User: The target is the NIF system FeS cluster assembly NifU C-terminal domain-containing protein.

Target sequence: MYEQVKDVIERLRPALQSDGGDVELVSVEDGIVTLHLTGACSGCPMSTMTLKMGIERAIKQSIPEILDVVAV

Starting minibinder: SSYSEEARREFARIMLEGGPKDLKEFGAKHGITVSDEIAEKMFEVVKLNPKLIPTLEALVFTYLGKGTPAAEAMALMELDRLLEIVRAKKAAAQ

Folding the sequences together gives this model.
């Protein structure tokens, strides 16, 4: 499951990098994905929530077993 | 949101071997206020799945470290979701 999530994250990185941000996969446990947002993507709770929702949607489309995405 | 490897090791030790009071003291040492409610919920999560310690560490140093009411609210919402998930996983394993 970690590798599946990593593949999805790698596909999303170019778009994030285009906006001056990036993302790092921290862990996958009990269907919970933990991500670290960097650059322009970090620091604002509202921007983080919108990005979390988009990333979570992309992950769940590929891996329905994922239950939550913690984007910090 | 970087912090020393020493701080990460101490956080993990506290979550595995300590209690809510130890976590609040650790937070205060780093300029981070951890409420009783947050501390108790974090220990409940670790008791059910200690592999989530990196996730809890991120919540403390990234969200709680900002020190704003909005960031605290986000941390609480996420802790409640984590508890819901790990409690459901534990119940299913029985």
């Amino acid at each position: 499951m970690y590798e599946q999530v990593k593949d999805v994250i790698e596909r999303l990185r170019p778009a994030l990098q285009s906006d001056g941000g990036d993302v790092e996969l921290v862990s996958v446990e009990d269907g919970i994905v933990t991500l670290h947002l960097t650059g322009a993507c970090s620091g604002c709770p509202m921007s983080t929530m919108t990005l979390k929702m988009g990333i979570e949607r992309a992950i769940k489309q590929s891996i329905p077993e994922i239950l939550d995405v913690v984007a910090v | 949101s970087s912090y020393s490897e020493e701080a990460r090791r101490e956080f993990a030790r506290i979550m595995l071997e300590g209690g809510p009071k130890d976590l609040k003291e650790f937070g205060a040492k780093h300029g981070i206020t951890v409420s009783d409610e947050i501390a108790e919920k974090m220990f409940e999560v670790v008791k059910l799945n200690p592999k989530l310690i990196p996730t809890l560490e991120a919540l403390v140093f990234t969200y709680l470290g900002k020190g704003t009411p909005a960031a605290e609210a986000m941390a609480l919402m996420e802790l409640d979701r984590l508890l819901e998930i790990v409690r459901a996983k534990k119940a299913a394993a029985q």

Expert: Every structure and effect described here is computed by a prediction model rather than measured.

User: What does N49V do to the binder?

Expert: Asn49 sits in a loop and hydrogen-bonds to the target's Asp30. The valine design comes out behind in the prediction. It has no reliably placed binding pose, probably because valine's side chain cannot make that bond.

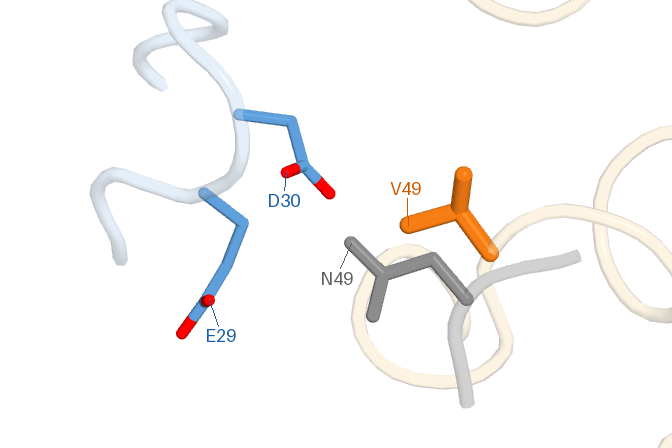
N49V beside target Glu29 and Asp30, with the old side chain gray, the new one orange and target residues blue. In every panel, a dashed line is a polar contact in that particular model; the text counts only contacts that most of the models share.

User: What about L59K?

Expert: Leu59, on helix 4, only grazes the target's Val70 and Val72. Lysine is predicted to impair binding. The docking becomes uncertain, perhaps because a charge is poorly accommodated beside two hydrophobic valines.

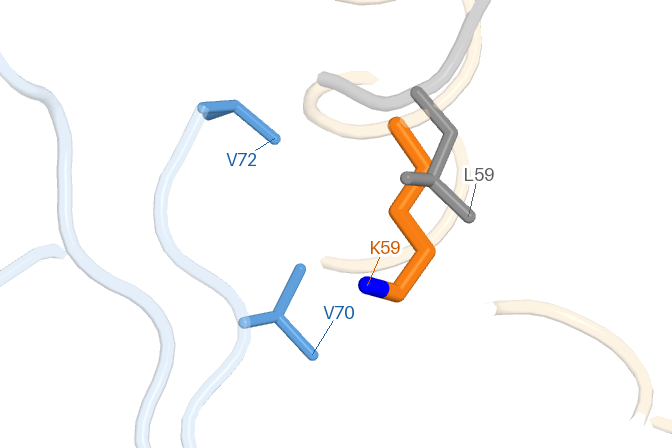
L59K overlaid on the parent's pose, with target Val70 and Val72.

User: And N49S?

Expert: This again replaces the asparagine bonded to target Asp30. The prediction is about level, and the parent sequence stays. Serine also bonds to Asp30, suggesting that a small hydrogen-bond donor suffices.

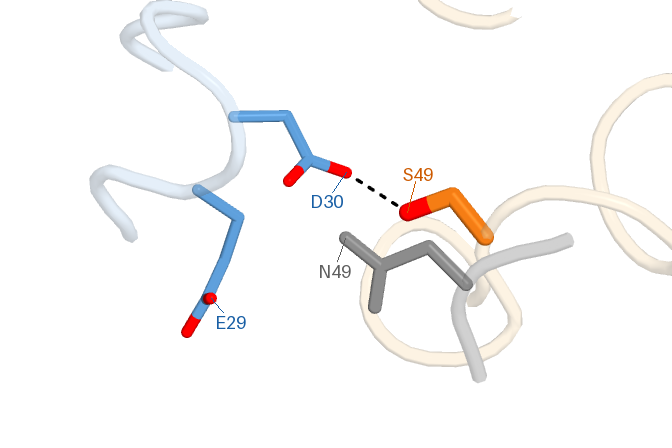
N49S with target Glu29 and Asp30.

User: How does Y63I fare?

Expert: Tyr63, on helix 4, hydrogen-bonds to the backbone of target Ala71. The mutation is predicted to destabilize the complex. No dependable pose emerges; branched isoleucine may give up the bond without packing well enough to compensate.

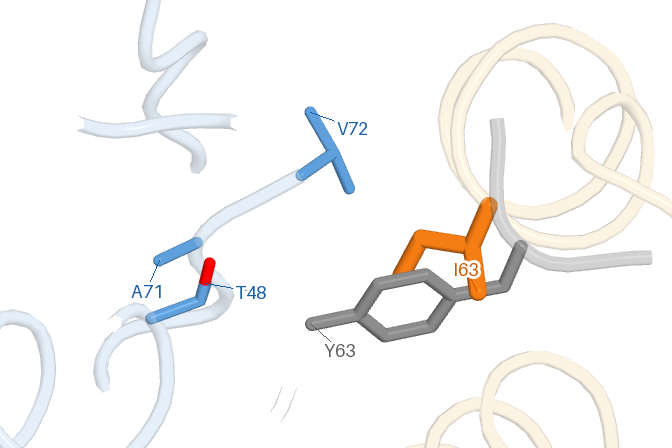
Y63I with target Thr48, Ala71 and Val72.

User: What happens with E78I?

Expert: Glu78, on helix 5, rests against target Val70, near the like charge of target Asp68. Isoleucine comes out behind in the prediction. The binder's placement is unclear, hinting that the acidic group contributes something despite the repulsion.

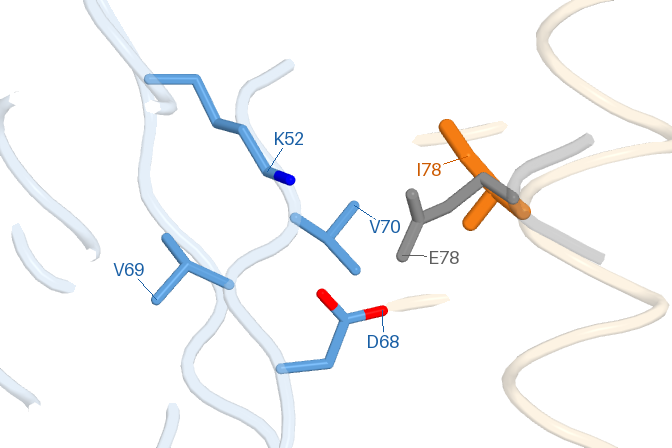
E78I with target Lys52, Asp68, Val69 and Val70.

User: And E17N?

Expert: Glu17, on helix 1, makes no consistent contact with the target. Predicted binding is essentially unchanged, and the mutation is not kept. Asparagine makes none either, which likely explains the indifference.

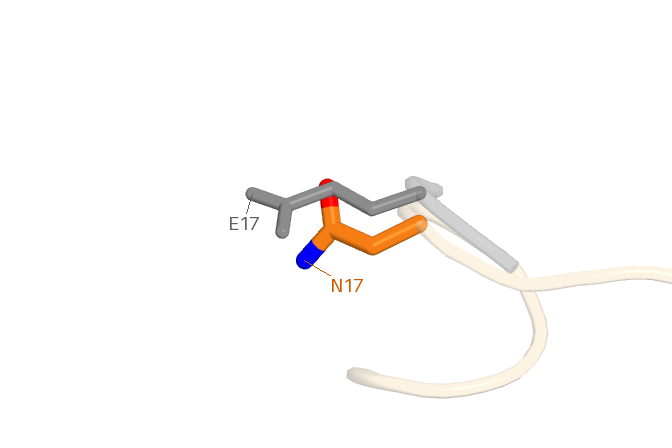
E17N, with no target residue near enough to draw.

User: What does N49H do?

Expert: Histidine replaces the loop asparagine that bonds to target Asp30, and is predicted to impair binding. The model settles on no clear pose. Histidine can donate hydrogen bonds, but its ring may not fit where asparagine and serine do.

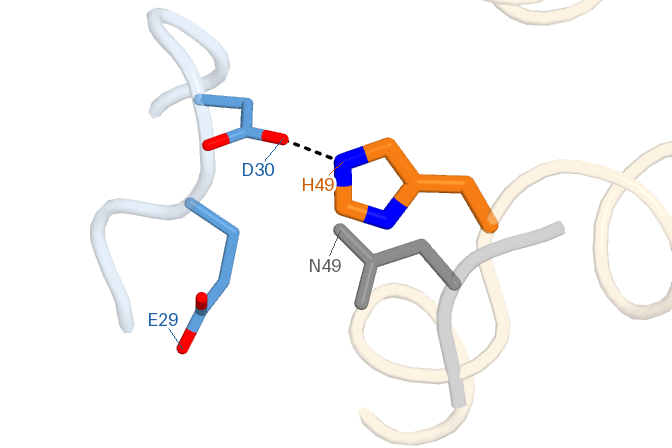
N49H with target Glu29 and Asp30.

User: How about K89H?

Expert: Lys89, on helix 5, lies against target Asp30. In the prediction, this design comes out behind. Its docking is uncertain; shorter and mostly neutral, histidine is plausibly a poorer partner for an aspartate.

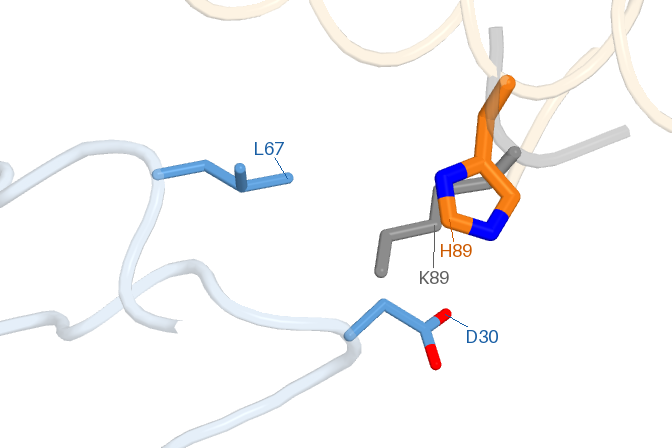
K89H with target Asp30 and Leu67.

User: And Y63M?

Expert: Methionine replaces the tyrosine bonded to the backbone of target Ala71. It is predicted to improve binding, and this design becomes the parent sequence. Met63 packs against target Val72, while binder Leu59, Ala70 and Met74 gain contacts with target Val70, Pro45 and Thr48, respectively. A flexible, unbranched chain may let the helices settle in a way that tyrosine and isoleucine do not.

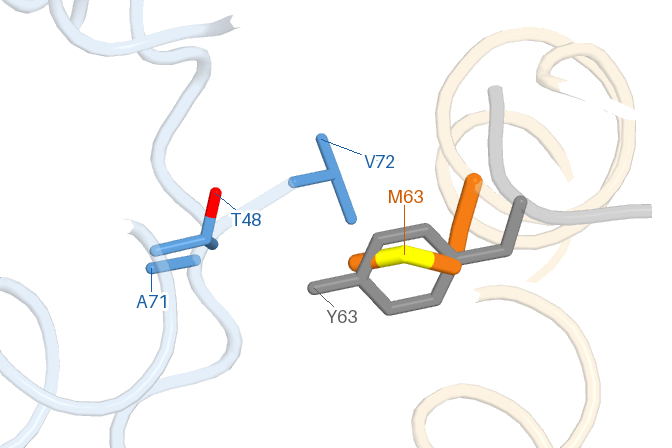
Y63M with target Thr48, Ala71 and Val72.

User: What does E78R do on that parent?

Expert: Glu78 now forms a salt bridge with target Lys52, while still touching Val70 and lying near Asp68. Arginine is predicted to destabilize the complex. It pairs with Asp68 but brings positive charge close to Lys52. Despite some new contacts elsewhere, binder Met63 leaves target Val72, and binder Ala70 and Met74 leave target Pro45, so the reversed charge may shift the binder unfavorably.

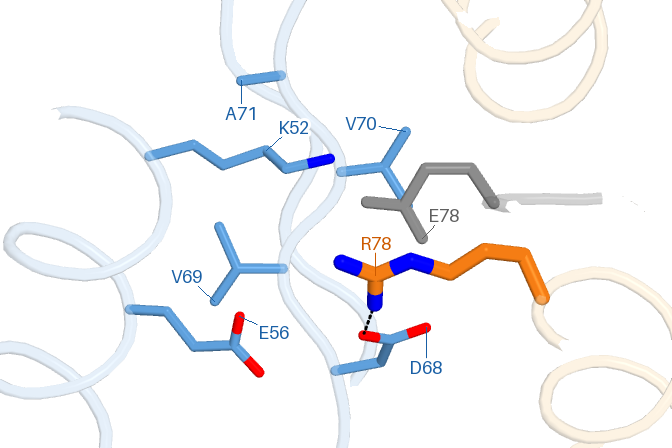
E78R with target residues including Lys52, Glu56, Asp68 and Val70.

User: And E78D?

Expert: This shortens the same acid between target Lys52 and Asp68. The design comes out ahead in the prediction and becomes the parent sequence. Asp78 still touches target Val70, but shows neither the close approach to Asp68 nor the Lys52 bridge. It may ease repulsion while keeping a negative charge in Lys52's vicinity, which isoleucine and arginine cannot do.

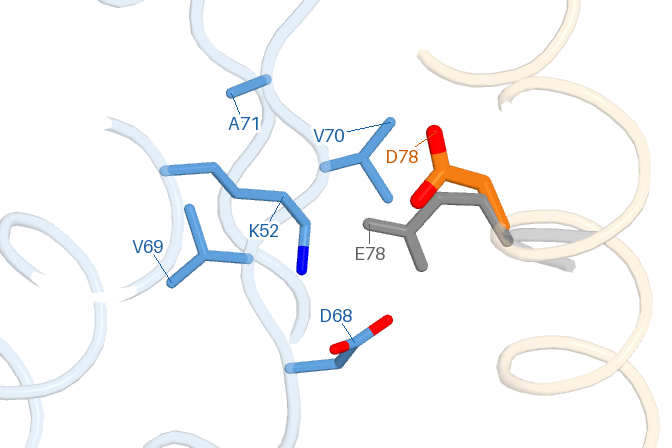
E78D with target residues including Lys52, Asp68 and Val70.

User: What about A70I?

Expert: Binder Ala70, on helix 5, touches target Pro45. Isoleucine is predicted to impair binding severely. It still meets Pro45, but binder Lys51 loses a salt bridge with target Asp30. The added bulk may displace the binder, though the contacts do not fully explain so large an effect.

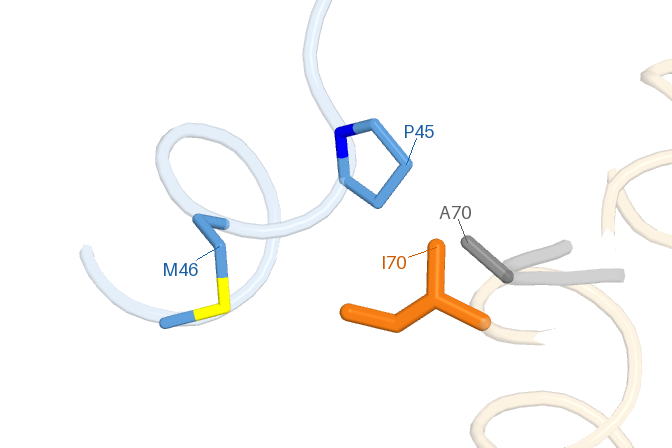
A70I with target Pro45 and Met46.

User: How does T55W fare?

Expert: Thr55, on helix 4, hydrogen-bonds to target Thr34 and sits against target Val70. Tryptophan comes out far behind in the prediction. No convincing pose remains, probably because the large ring both removes the hydroxyl's bond and crowds the target's strands.

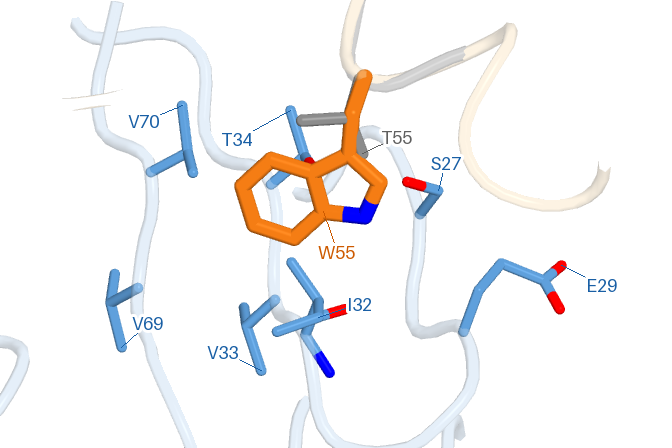
T55W overlaid on the parent's pose, with target residues including Ile32, Thr34 and Val70.

User: And A70G?

Expert: This removes the methyl group that touches target Pro45. Predicted binding holds about steady, and the parent keeps alanine. Glycine has no lasting target contact, so that contact appears dispensable, and avoiding bulk seems to matter more.

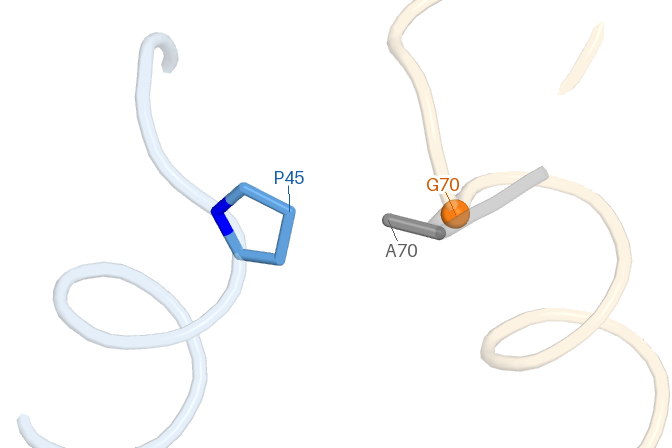
A70G with target Pro45.

User: What happens with L52F?

Expert: Leu52, on helix 4, leans on target Ile32. Phenylalanine is predicted to destabilize the complex. It also reaches target Glu29 and Asp30, and new hydrogen bonds form nearby, but binder Lys51 loses its Asp30 salt bridge and binder Ala58 leaves target Val72. A ring pressed against two acids is probably a poor trade for that charge pair.

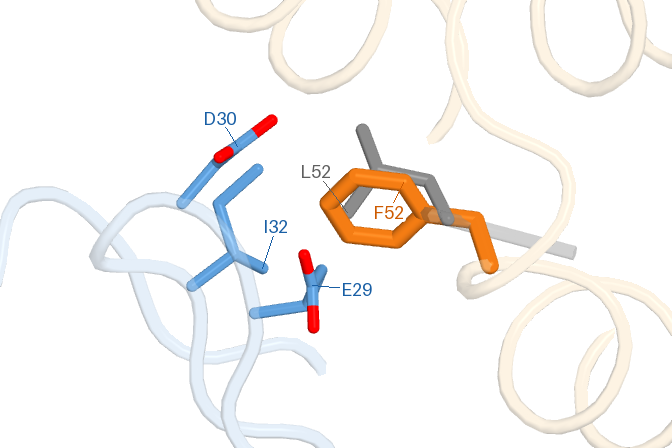
L52F with target Glu29, Asp30 and Ile32.

User: What about T62Y?

Expert: Thr62, on helix 4, contacts target Val72. Tyrosine is predicted to stabilize the complex and joins the parent sequence. Tyr62 spans target His36 and Val72, and binder Leu59 takes over from Ala58 in touching Val72. The ring likely covers strand surface that threonine cannot reach.

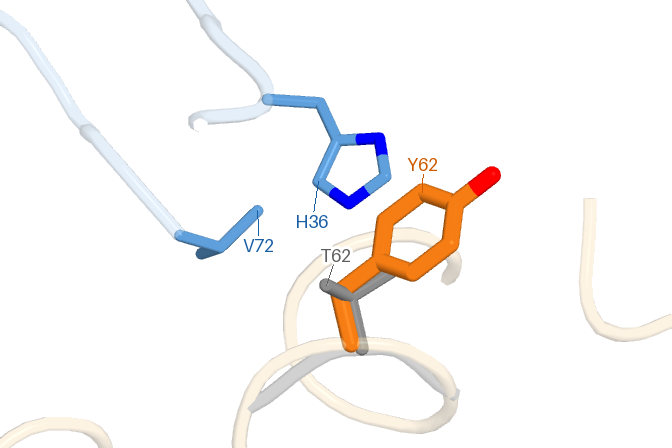
T62Y with target His36 and Val72.

User: And V86L?

Expert: Val86, on helix 5, has no persistent target contact. The design comes out about even in the prediction and is not kept. Leucine also stays off the target. Binder Leu82 gains contact with target Val70 while binder Lys89 loses its bond to the backbone of target Asp30, changes that may offset each other.

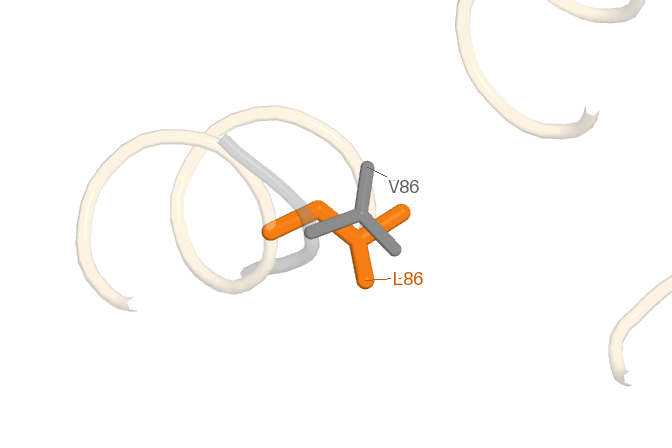
V86L, with no target residue near enough to draw.

User: Which design is best overall?

Expert: The one carrying Y63M, E78D and T62Y comes out far ahead of the start in the prediction, with a confidently modelled interface in which binder Asp78 does form a salt bridge with target Lys52.

Its sequence: SSYSEEARREFARIMLEGGPKDLKEFGAKHGITVSDEIAEKMFEVVKLNPKLIPTLEALVFYMLGKGTPAAEAMALMDLDRLLEIVRAKKAAAQ

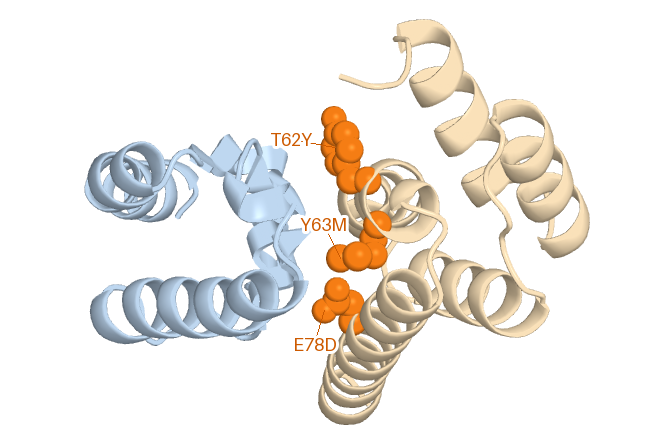
The whole final complex, with the target pale blue, the binder pale orange and side chains that differ from the start as orange spheres.

User: What does this target want from a binder?

Expert: The predictions favor hydrophobic coverage of the target's strands by helices 4 and 5. Binder Leu52, Leu82 and Ile85 gather around target Ile32, and binder Leu59 covers target Val70 and Val72. An aromatic ring at binder position 62 reaches target His36, while flexible methionine at 63 adds to the packing on Val72. Binder Met74 meets Thr48 on a target helix.

Around that patch, they favor well-sized polar partners. Target Asp30 is served by a small hydrogen-bond donor at binder position 49 and lysines at 51 and 89. Binder Thr55 bonds to target Thr34, and binder Arg81 to the backbone of target Leu67. A short acid at binder position 78 suits the space between target Lys52 and Asp68.

In the binder, the predictions most strongly disfavor bulk at 55 and 70. They also argue against valine or histidine at 49, phenylalanine at 52, lysine at 59, isoleucine at 63, histidine at 89 and giving up the negative charge at 78.